# Mutations in a minibinder against an IPExxxVDY family protein

The site on this target posed a mixed chemical problem: aromatic and other nonpolar side chains lay close to both acidic and basic ones, so a binder had to cover nonpolar surface while accommodating charges of either sign. The target was an IPExxxVDY family protein from a Crocinitomicaceae bacterium, possibly a single domain of it, and the binder was a helical protein of 63 residues.

Target sequence: MKYHLEEEYEYDFELFGISTHEKDYRLCWAINNSLKISLERTSEDVELIFPHQKEKYGKFPVFKFEQNEGLDVYYLVGNKWENSQLIEEQKHVDFFLMIQSNHETKNKIILSKLKEIPFVLSAYEINVKELKSKENLIF

Starting binder: MTLEEFIEIVERATRGAKSDEEKRELVRDIVLDEKKINPDLDAAEVFEEFDISVEEAEALLNQ

This is the structural model for those sequences.
């Protein structure tokens, strides 16, 4: 049983995929300037073991920012580490931007601002609930 | 990008480090990566800002 009725709140965030050749720290800086937020590297990367691939390992950076007493939370998460991907069905994505908020997120405005960053090759909105690997975004 | 802006970038990218040693490791990785892209970066000044010794900075930059 892979689909949980009670888990609608776990996946109640907006998700954007970002493709870029730049390093995580430069993208983080550009997003901070563009969205007027203050993402910072967290103490824990997302670490995964892929049991059916000879225990293949992945370690993905996470940057986080909270505002409005924790009601608005932003994450920038790497999708690629060596030959591993956090979300394998999104292999063209280099980073995810995740936005959890009790308020309307204005997704079209967010997307427009991401696309204005000069070194962002592409950005698009992703329907989290359709991802097979969506559990990897719960950390 | 100014040097001061880059120092802030490094601070934010290393904020989560669990120890001074982990922070220095992250700083070393970021500065060396940036130097490949931006050869004009005053990497020695950045290393000094993050308490990496002059001797280590010279070794890393002269590899």
């Amino acid at each position: 049983m892979k689909y949980h009725l009670e888990e609608e709140y776990e996946y109640d965030f907006e998700l954007f995929g970002i493709s870029t050749h730049e390093k995580d720290y430069r993208l983080c800086w550009a997003i901070n300037n563009s969205l007027k937020i203050s993402l910072e590297r967290t103490s824990e990367d997302v670490e995964l073991i892929f049991p059916h691939q000879k225990e293949k390992y992945g370690k993905f950076p996470v940057f986080k920012f909270e505002q409005n007493e924790g009601l608005d939370v932003y994450y920038l998460v790497g999708n690629k580490w060596e030959n591993s991907q956090l979300i394998e069905e999104q292999k063209h994505v280099d980073f995810f931007l995740m936005i959890q908020s009790n308020h309307e997120t204005k997704n079209k405005i967010i997307l427009s601002k991401l696309k204005e960053i000069p070194f962002v090759l592409s950005a698009y909105e992703i329907n989290v609930k359709e991802l097979k690997s969506k559990e990897n975004l719960i950390f | 990008m100014t040097l001061e802006e880059f120092i802030e970038i490094v601070e934010r990218a290393t904020r989560g480090a669990k120890s001074d040693e982990e922070k220095r490791e992250l700083v070393r990785d970021i500065v060396l990566d940036e130097k490949k892209i931006n050869p004009d970066l005053d990497a020695a000044e950045v290393f000094e800002e993050f308490d990496i010794s002059v001797e280590e900075a010279e070794a890393l930059l002269n590899q």

Every structure and every effect on binding described here came from computation, not experiment.

At the start, the binder's first helix and the following loop met target Y25, W29 and the stretch from E40 to E44, while its second helix met target K23, Y25 and R26. Each round mutated the best design so far, called the reference, and was compared with it.

## Round 1: A to M at position 13

According to the prediction, A to M at position 13 made the binder far better at holding the target. In the first helix, A13 had only grazed target Y25, R41 and F63, whereas M13 packed against Y25, C28 and F63. Binder M1 also gained contact with target R26, and binder F6 with target Y25. The longer side chain probably filled nonpolar space that alanine left empty. This variant became the reference.

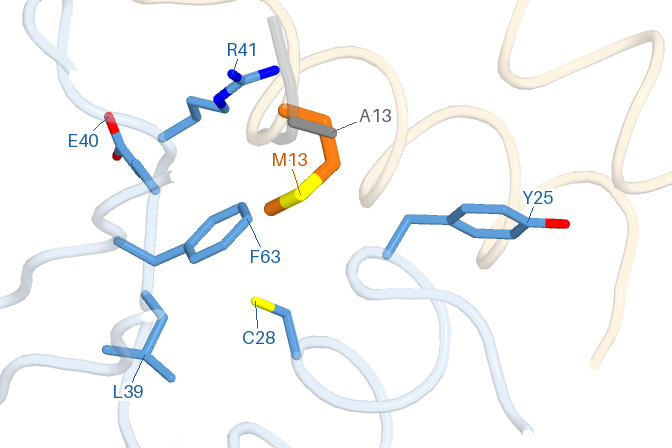
Position 13, with the old A in gray, the new M in orange and target residues, including Y25, C28 and F63, in blue. These views use one predicted model apiece and draw its polar contacts as dashes; some don't hold up in repeat predictions, and the text doesn't count them.

## Round 2: R to L at position 12

On this prediction, R to L at position 12 would make binding stronger. Binder R12, in the first helix, had touched target S38 and formed a salt bridge with E40. L12 gave up both but kept the packing on E40 and the backbone hydrogen bond to target R41. The contacts alone did not explain the gain, although leucine may have covered this surface at less cost in flexibility. The mutation was carried forward.

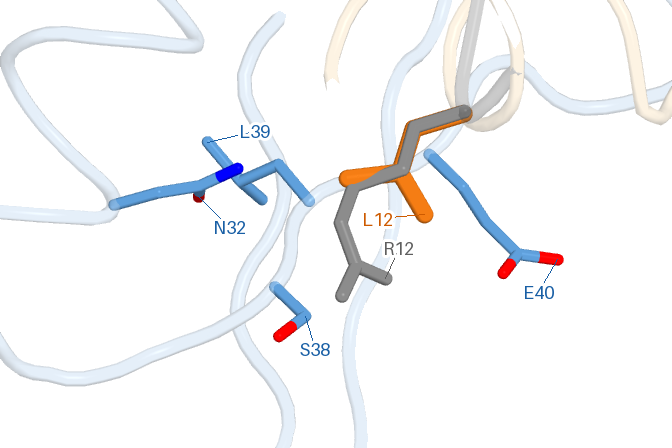
R to L at position 12, beside target N32, S38, L39 and E40.

## Round 3: L to R at position 26

Introducing L to R at position 26 gave essentially no shift in predicted binding. The leucine, in the second helix, had scarcely reached target R41. The arginine packed on R41 and hydrogen-bonded to the backbone of target T42, but brought two positive charges together, and binder R15 lost its packing on target E40. These effects may have cancelled, and the reference was unchanged.

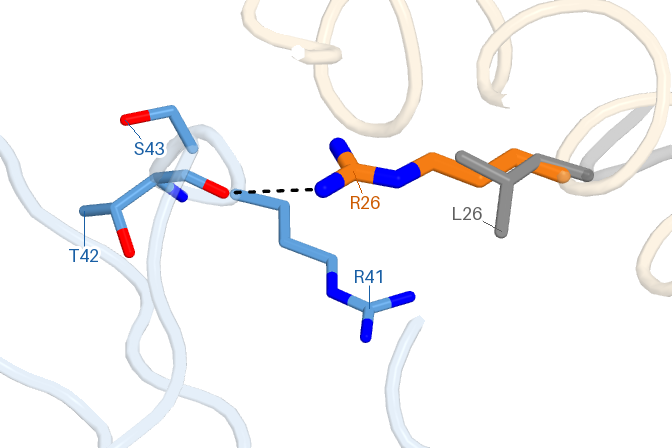
L to R at position 26, beside target R41, T42 and S43.

## Round 4: E to R at position 34

The computed consequence of E to R at position 34 was greatly weakened binding. From the second helix, binder E34 had packed on target Y25, hydrogen-bonded to it through contacts involving both side chain and backbone, and formed a salt bridge with target R26. The variant could not be placed reliably on the target. Charge reversal presumably removed this network and introduced repulsion. E34 was retained.

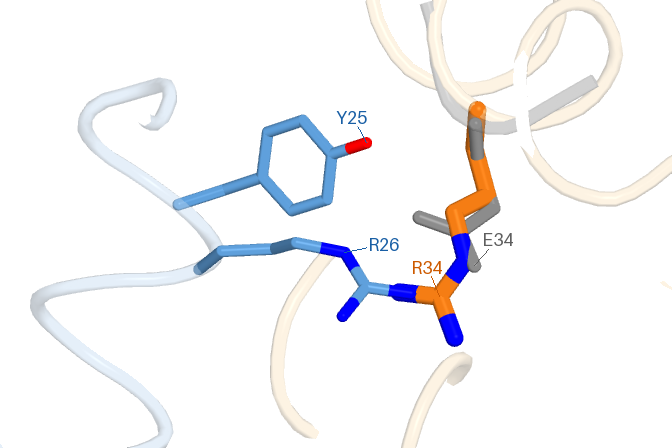
E to R at position 34, overlaid on the earlier design's pose beside target Y25 and R26.

## Round 5: G to H at position 16, L to R at 26 and F to N at 50

For G to H at position 16, L to R at 26 and F to N at 50 together, predicted binding was steady. Loop residue G16 had lightly touched target R41, T42 and S43; H16 packed on E40 and S43 and hydrogen-bonded to E40. The arginine at 26 again sat by the like charge of target R41, now bonding to the backbone of T42 and S43. Position 50 made no lasting target contact with either side chain, and binder M13 exchanged target C28 for R41. The added hydrogen bonds brought no net benefit, and the set was not adopted.

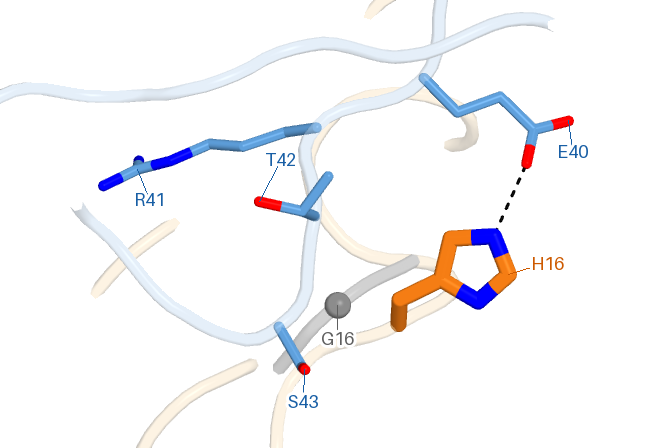
G to H at position 16, beside target E40, R41, T42 and S43.

## Round 6: R to E at position 15

R to E at position 15 was predicted to make the binder far worse at holding the target. Binder R15, in the loop after the first helix, had packed on target E40 and formed a salt bridge with it. The variant yielded no dependable model of the complex, plausibly because one acid now faced another. R15 stayed.

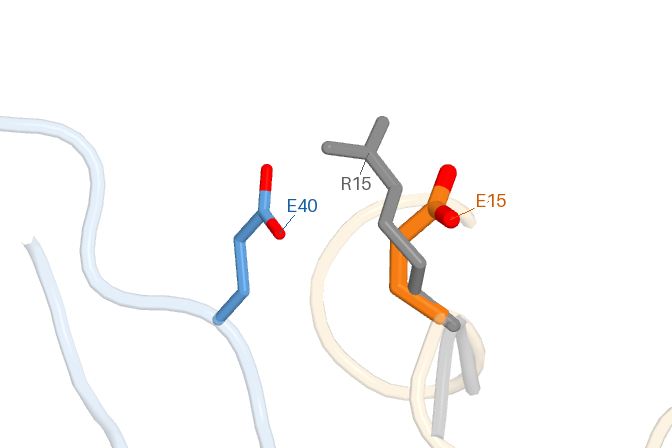
R to E at position 15, beside target E40.

## Round 7: G to H at position 16, E to M at 25 and A to G at 57

On this prediction, G to H at position 16, E to M at 25 and A to G at 57 would together strengthen binding. H16 packed on target S43, which glycine had only brushed. Binder positions 25 and 57, in the second and fourth helices, had no consistent target contact before or after. H16 could not be given the credit, since it was never tested alone and had also appeared in the neutral set of round 5. All three mutations entered the reference.

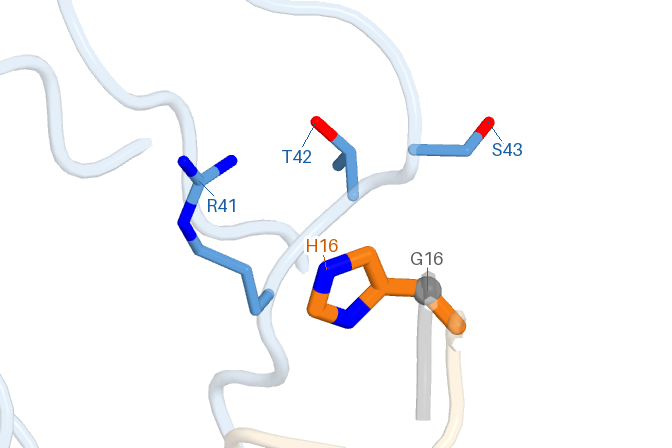
G to H at position 16, beside target R41, T42 and S43.

## Round 8: M to D at position 13

Introducing M to D at position 13 produced a large decline in modelled binding. In the current reference, M13 packed on target Y25, C28, E40 and F63. D13 lost this packing and lay near the like charge of target D24, while binder F6 and I9 lost contact with target Y25 and C28, respectively. A new salt bridge to target R41 apparently could not compensate. M13 was kept.

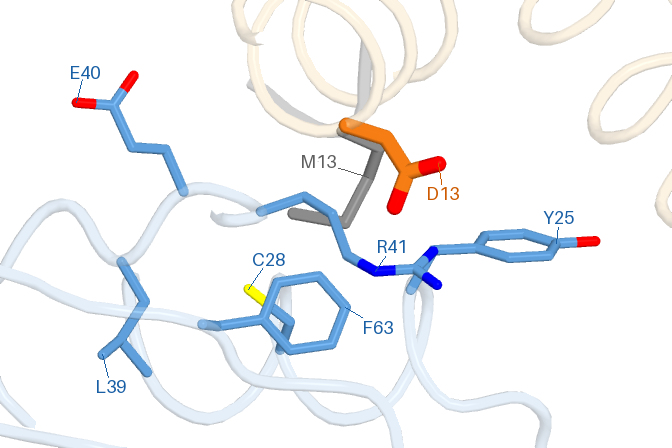
M to D at position 13, among target Y25, C28, E40, R41 and F63.

## Round 9: L to W at position 12

The predicted consequence of L to W at position 12 was much weaker binding. W12 kept contact with target E40 and reached C28 and F63, but lost the backbone hydrogen bond to target R41. Binder I9 and M13 both lost C28, and M13 also lost E40. The bulky ring seemed to have taken space its neighbours used better. The reference kept L12.

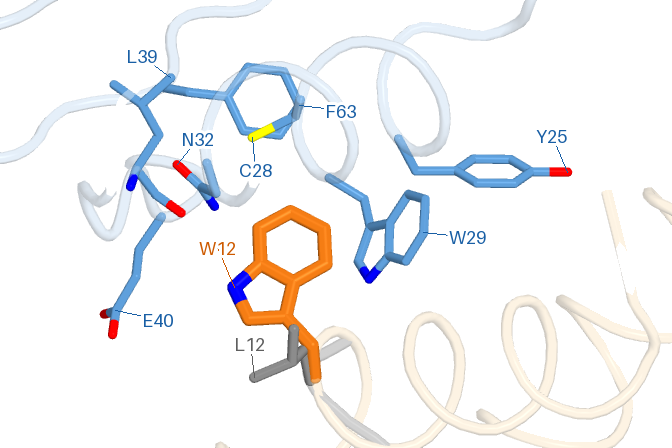
L to W at position 12, with the old binder overlaid on the new pose near target C28, E40 and F63.

## Round 10: M to Q at position 13

For M to Q at position 13, computed binding was lower. Q13 still packed on target Y25 and F63 but no longer on C28 or E40. Glutamine resembles methionine in length and is unbranched near the backbone, but its polar amide probably suited this patch less well. The mutation was not kept.

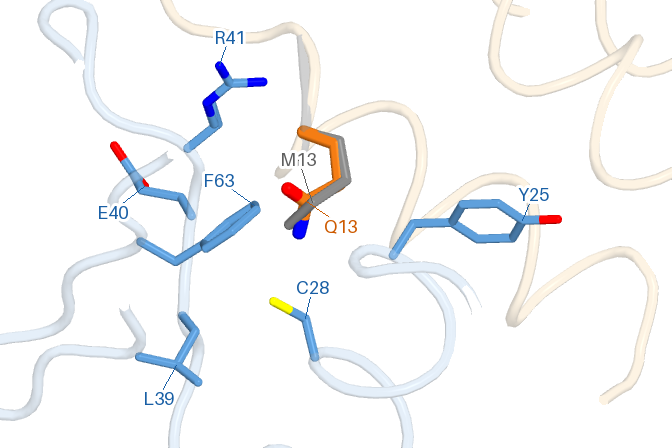
M to Q at position 13, among target Y25, C28, E40 and F63.

## Round 11: E to R at position 34

According to the prediction, E to R at position 34, now applied to the updated reference, made the binder far worse at holding the target. E34 had still been bonded to target Y25 and R26, and the variant again lacked a trustworthy pose. The mutations adopted since round 4 had not made this charge reversal tolerable, and E34 remained.

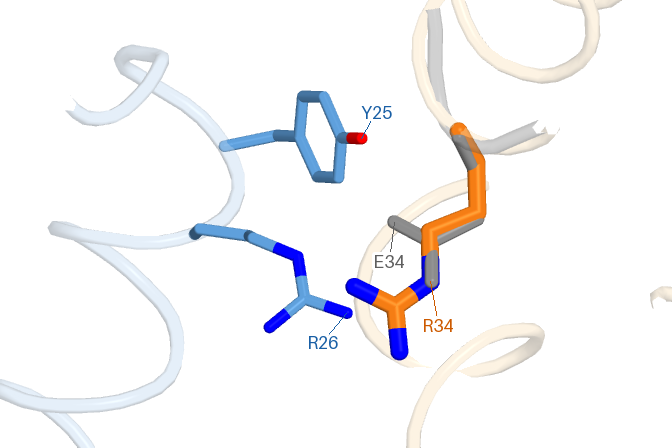
E to R at position 34, superimposed on the earlier design's pose near target Y25 and R26.

## Round 12: M to L at position 13

On this prediction, M to L at position 13 would make binding much weaker. No reliable pose emerged to compare with methionine's packing on target Y25, C28, E40 and F63. Leucine is also nonpolar, so the result suggested that its shorter, branched shape was a poor fit. The reference was unchanged.

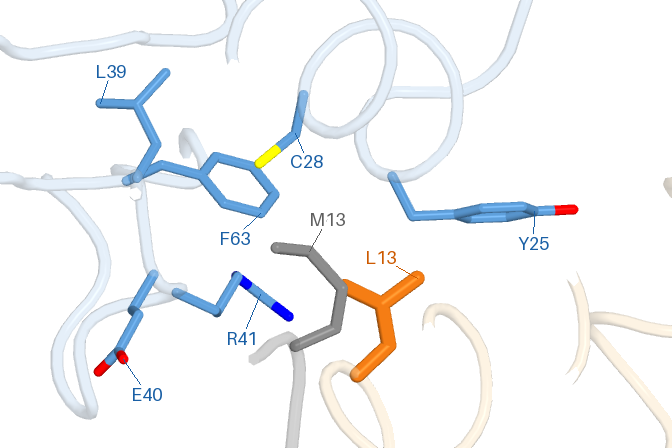
M to L at position 13, with target Y25, C28, E40 and F63.

## Round 13: M to A at position 13

Introducing M to A at position 13 brought a steep decline in predicted binding. As at the start, alanine made only marginal contact with target Y25, R41 and F63. Binder M1, F6 and I9 lost their contacts with target R26, Y25 and C28, respectively, suggesting that methionine helped seat the whole first helix. The reversion was discarded.

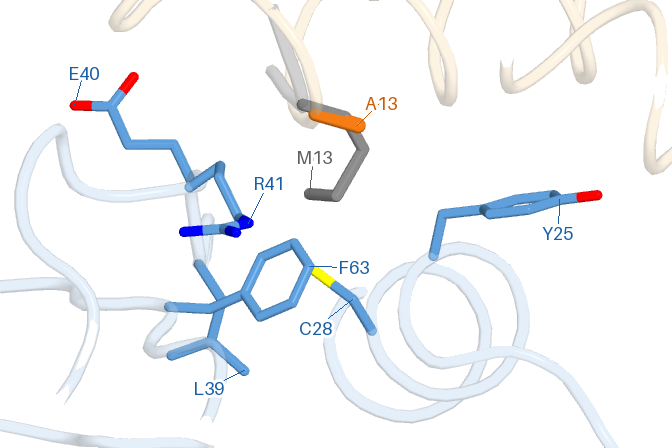
M to A at position 13, near target Y25, C28, R41 and F63.

## Round 14: M to I at position 13

The modelled consequence of M to I at position 13 was severely weakened binding. I13 packed on target Y25, R41 and F63 but missed C28 and E40. Isoleucine branches next to the backbone and probably lacked methionine's reach and flexibility. M13 stayed in place.

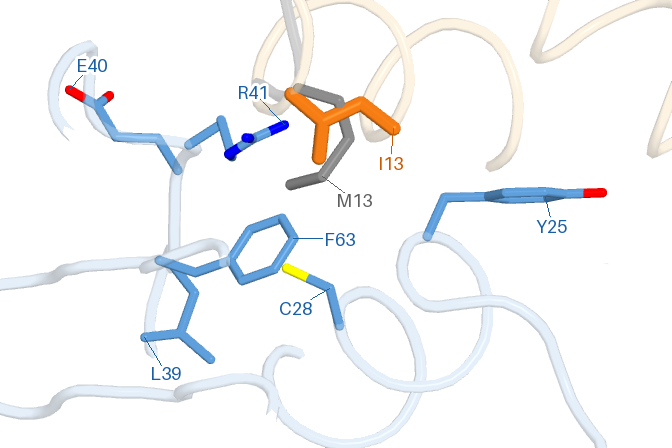
M to I at position 13, beside target Y25, C28, E40, R41 and F63.

## Round 15: I to V at position 30

For I to V at position 30, predicted binding to the target was lower. Both side chains packed on target Y25 from the second helix, but with valine, binder M13 lost contact with target C28 and E40. Removing one carbon may have loosened the fit around Y25 enough to shift the first helix. I30 was retained.

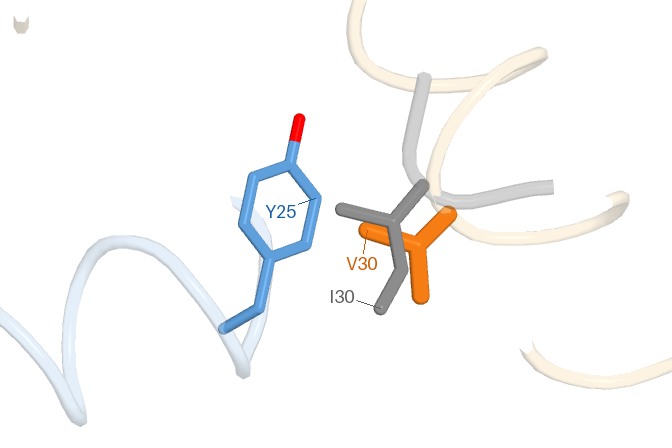
I to V at position 30, beside target Y25.

## Round 16: E to L at position 5, R to F at 15 and D to N at 33

Together, E to L at position 5, R to F at 15 and D to N at 33 were predicted to make the binder far worse at holding the target. Binder E5 had packed on target W29, R15 had paired with target E40, and D33 had packed on target K23 and Y25. The variant's placement was too uncertain to assign new contacts. Loss of the R15 salt bridge would be consistent with round 6, but no single mutation could be blamed. None was adopted.

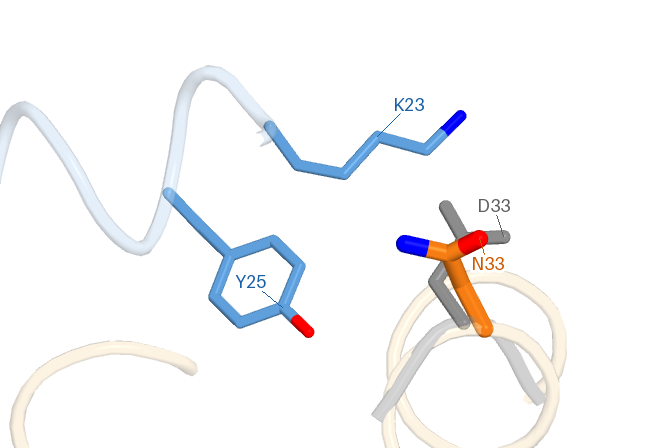
D to N at position 33, overlaid on the earlier design's pose beside target K23 and Y25.

## Round 17: I to A at position 37

On this prediction, I to A at position 37 would leave binding about the same. Binder I37, in the second helix, had packed on target R26, whereas A37 made no persistent target contact. That packing therefore appeared to contribute little. The reference kept I37.

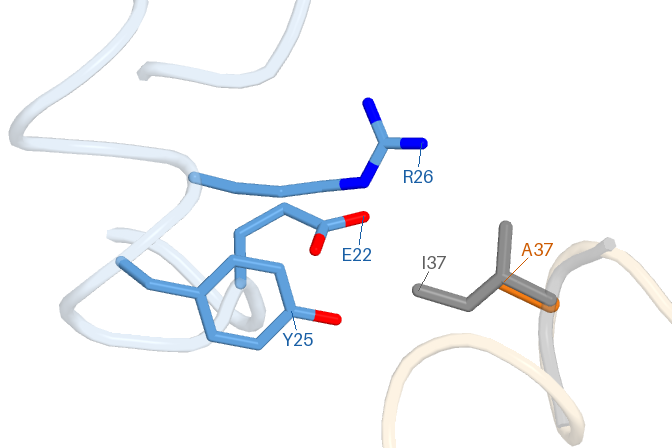
I to A at position 37, near target E22, Y25 and R26.

## The final design and what the target favored

The best design overall was the reference from round 7. It carried R to L at position 12, A to M at 13, G to H at 16, E to M at 25 and A to G at 57. Its interface was modelled with confidence, and its predicted binding was far better than that of the starting binder.

Final binder: MTLEEFIEIVELMTRHAKSDEEKRMLVRDIVLDEKKINPDLDAAEVFEEFDISVEEGEALLNQ

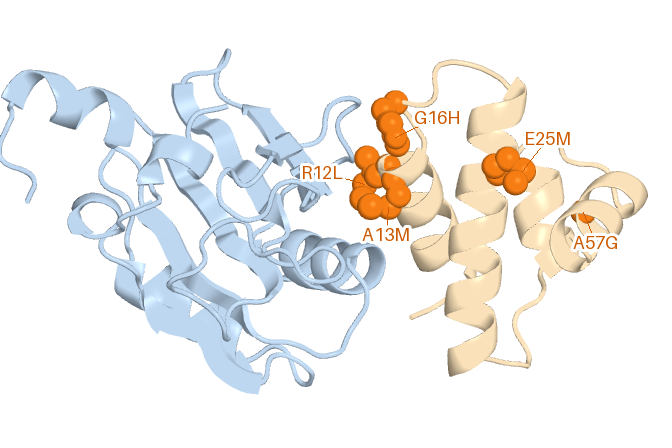
The final complex, with the target in pale blue, the binder in pale orange and side chains that differ from the start as orange spheres.

The predictions favored a closely fitted nonpolar centre with complementary charges on either side. At binder position 13, a long, flexible, unbranched nonpolar side chain best suited target Y25, C28 and F63: methionine outperformed A, D, Q, L and I. Binder F6, I9 and I30 also packed around target Y25, with isoleucine preferred to valine at 30. At position 12, leucine was preferred to both arginine and tryptophan, and it preserved the backbone hydrogen bond to target R41.

On the flanks, the predictions favored a basic residue at binder position 15, facing target E40, and an acidic, hydrogen-bonding residue at 34, facing target Y25 and R26. Position 37 tolerated alanine, arginine at 26 added nothing, and histidine at 16 was favored only as part of a set. The changes to avoid were charge reversal at 15 or 34, excess bulk at 12, a smaller side chain at 30, and small, branched or polar replacements at 13.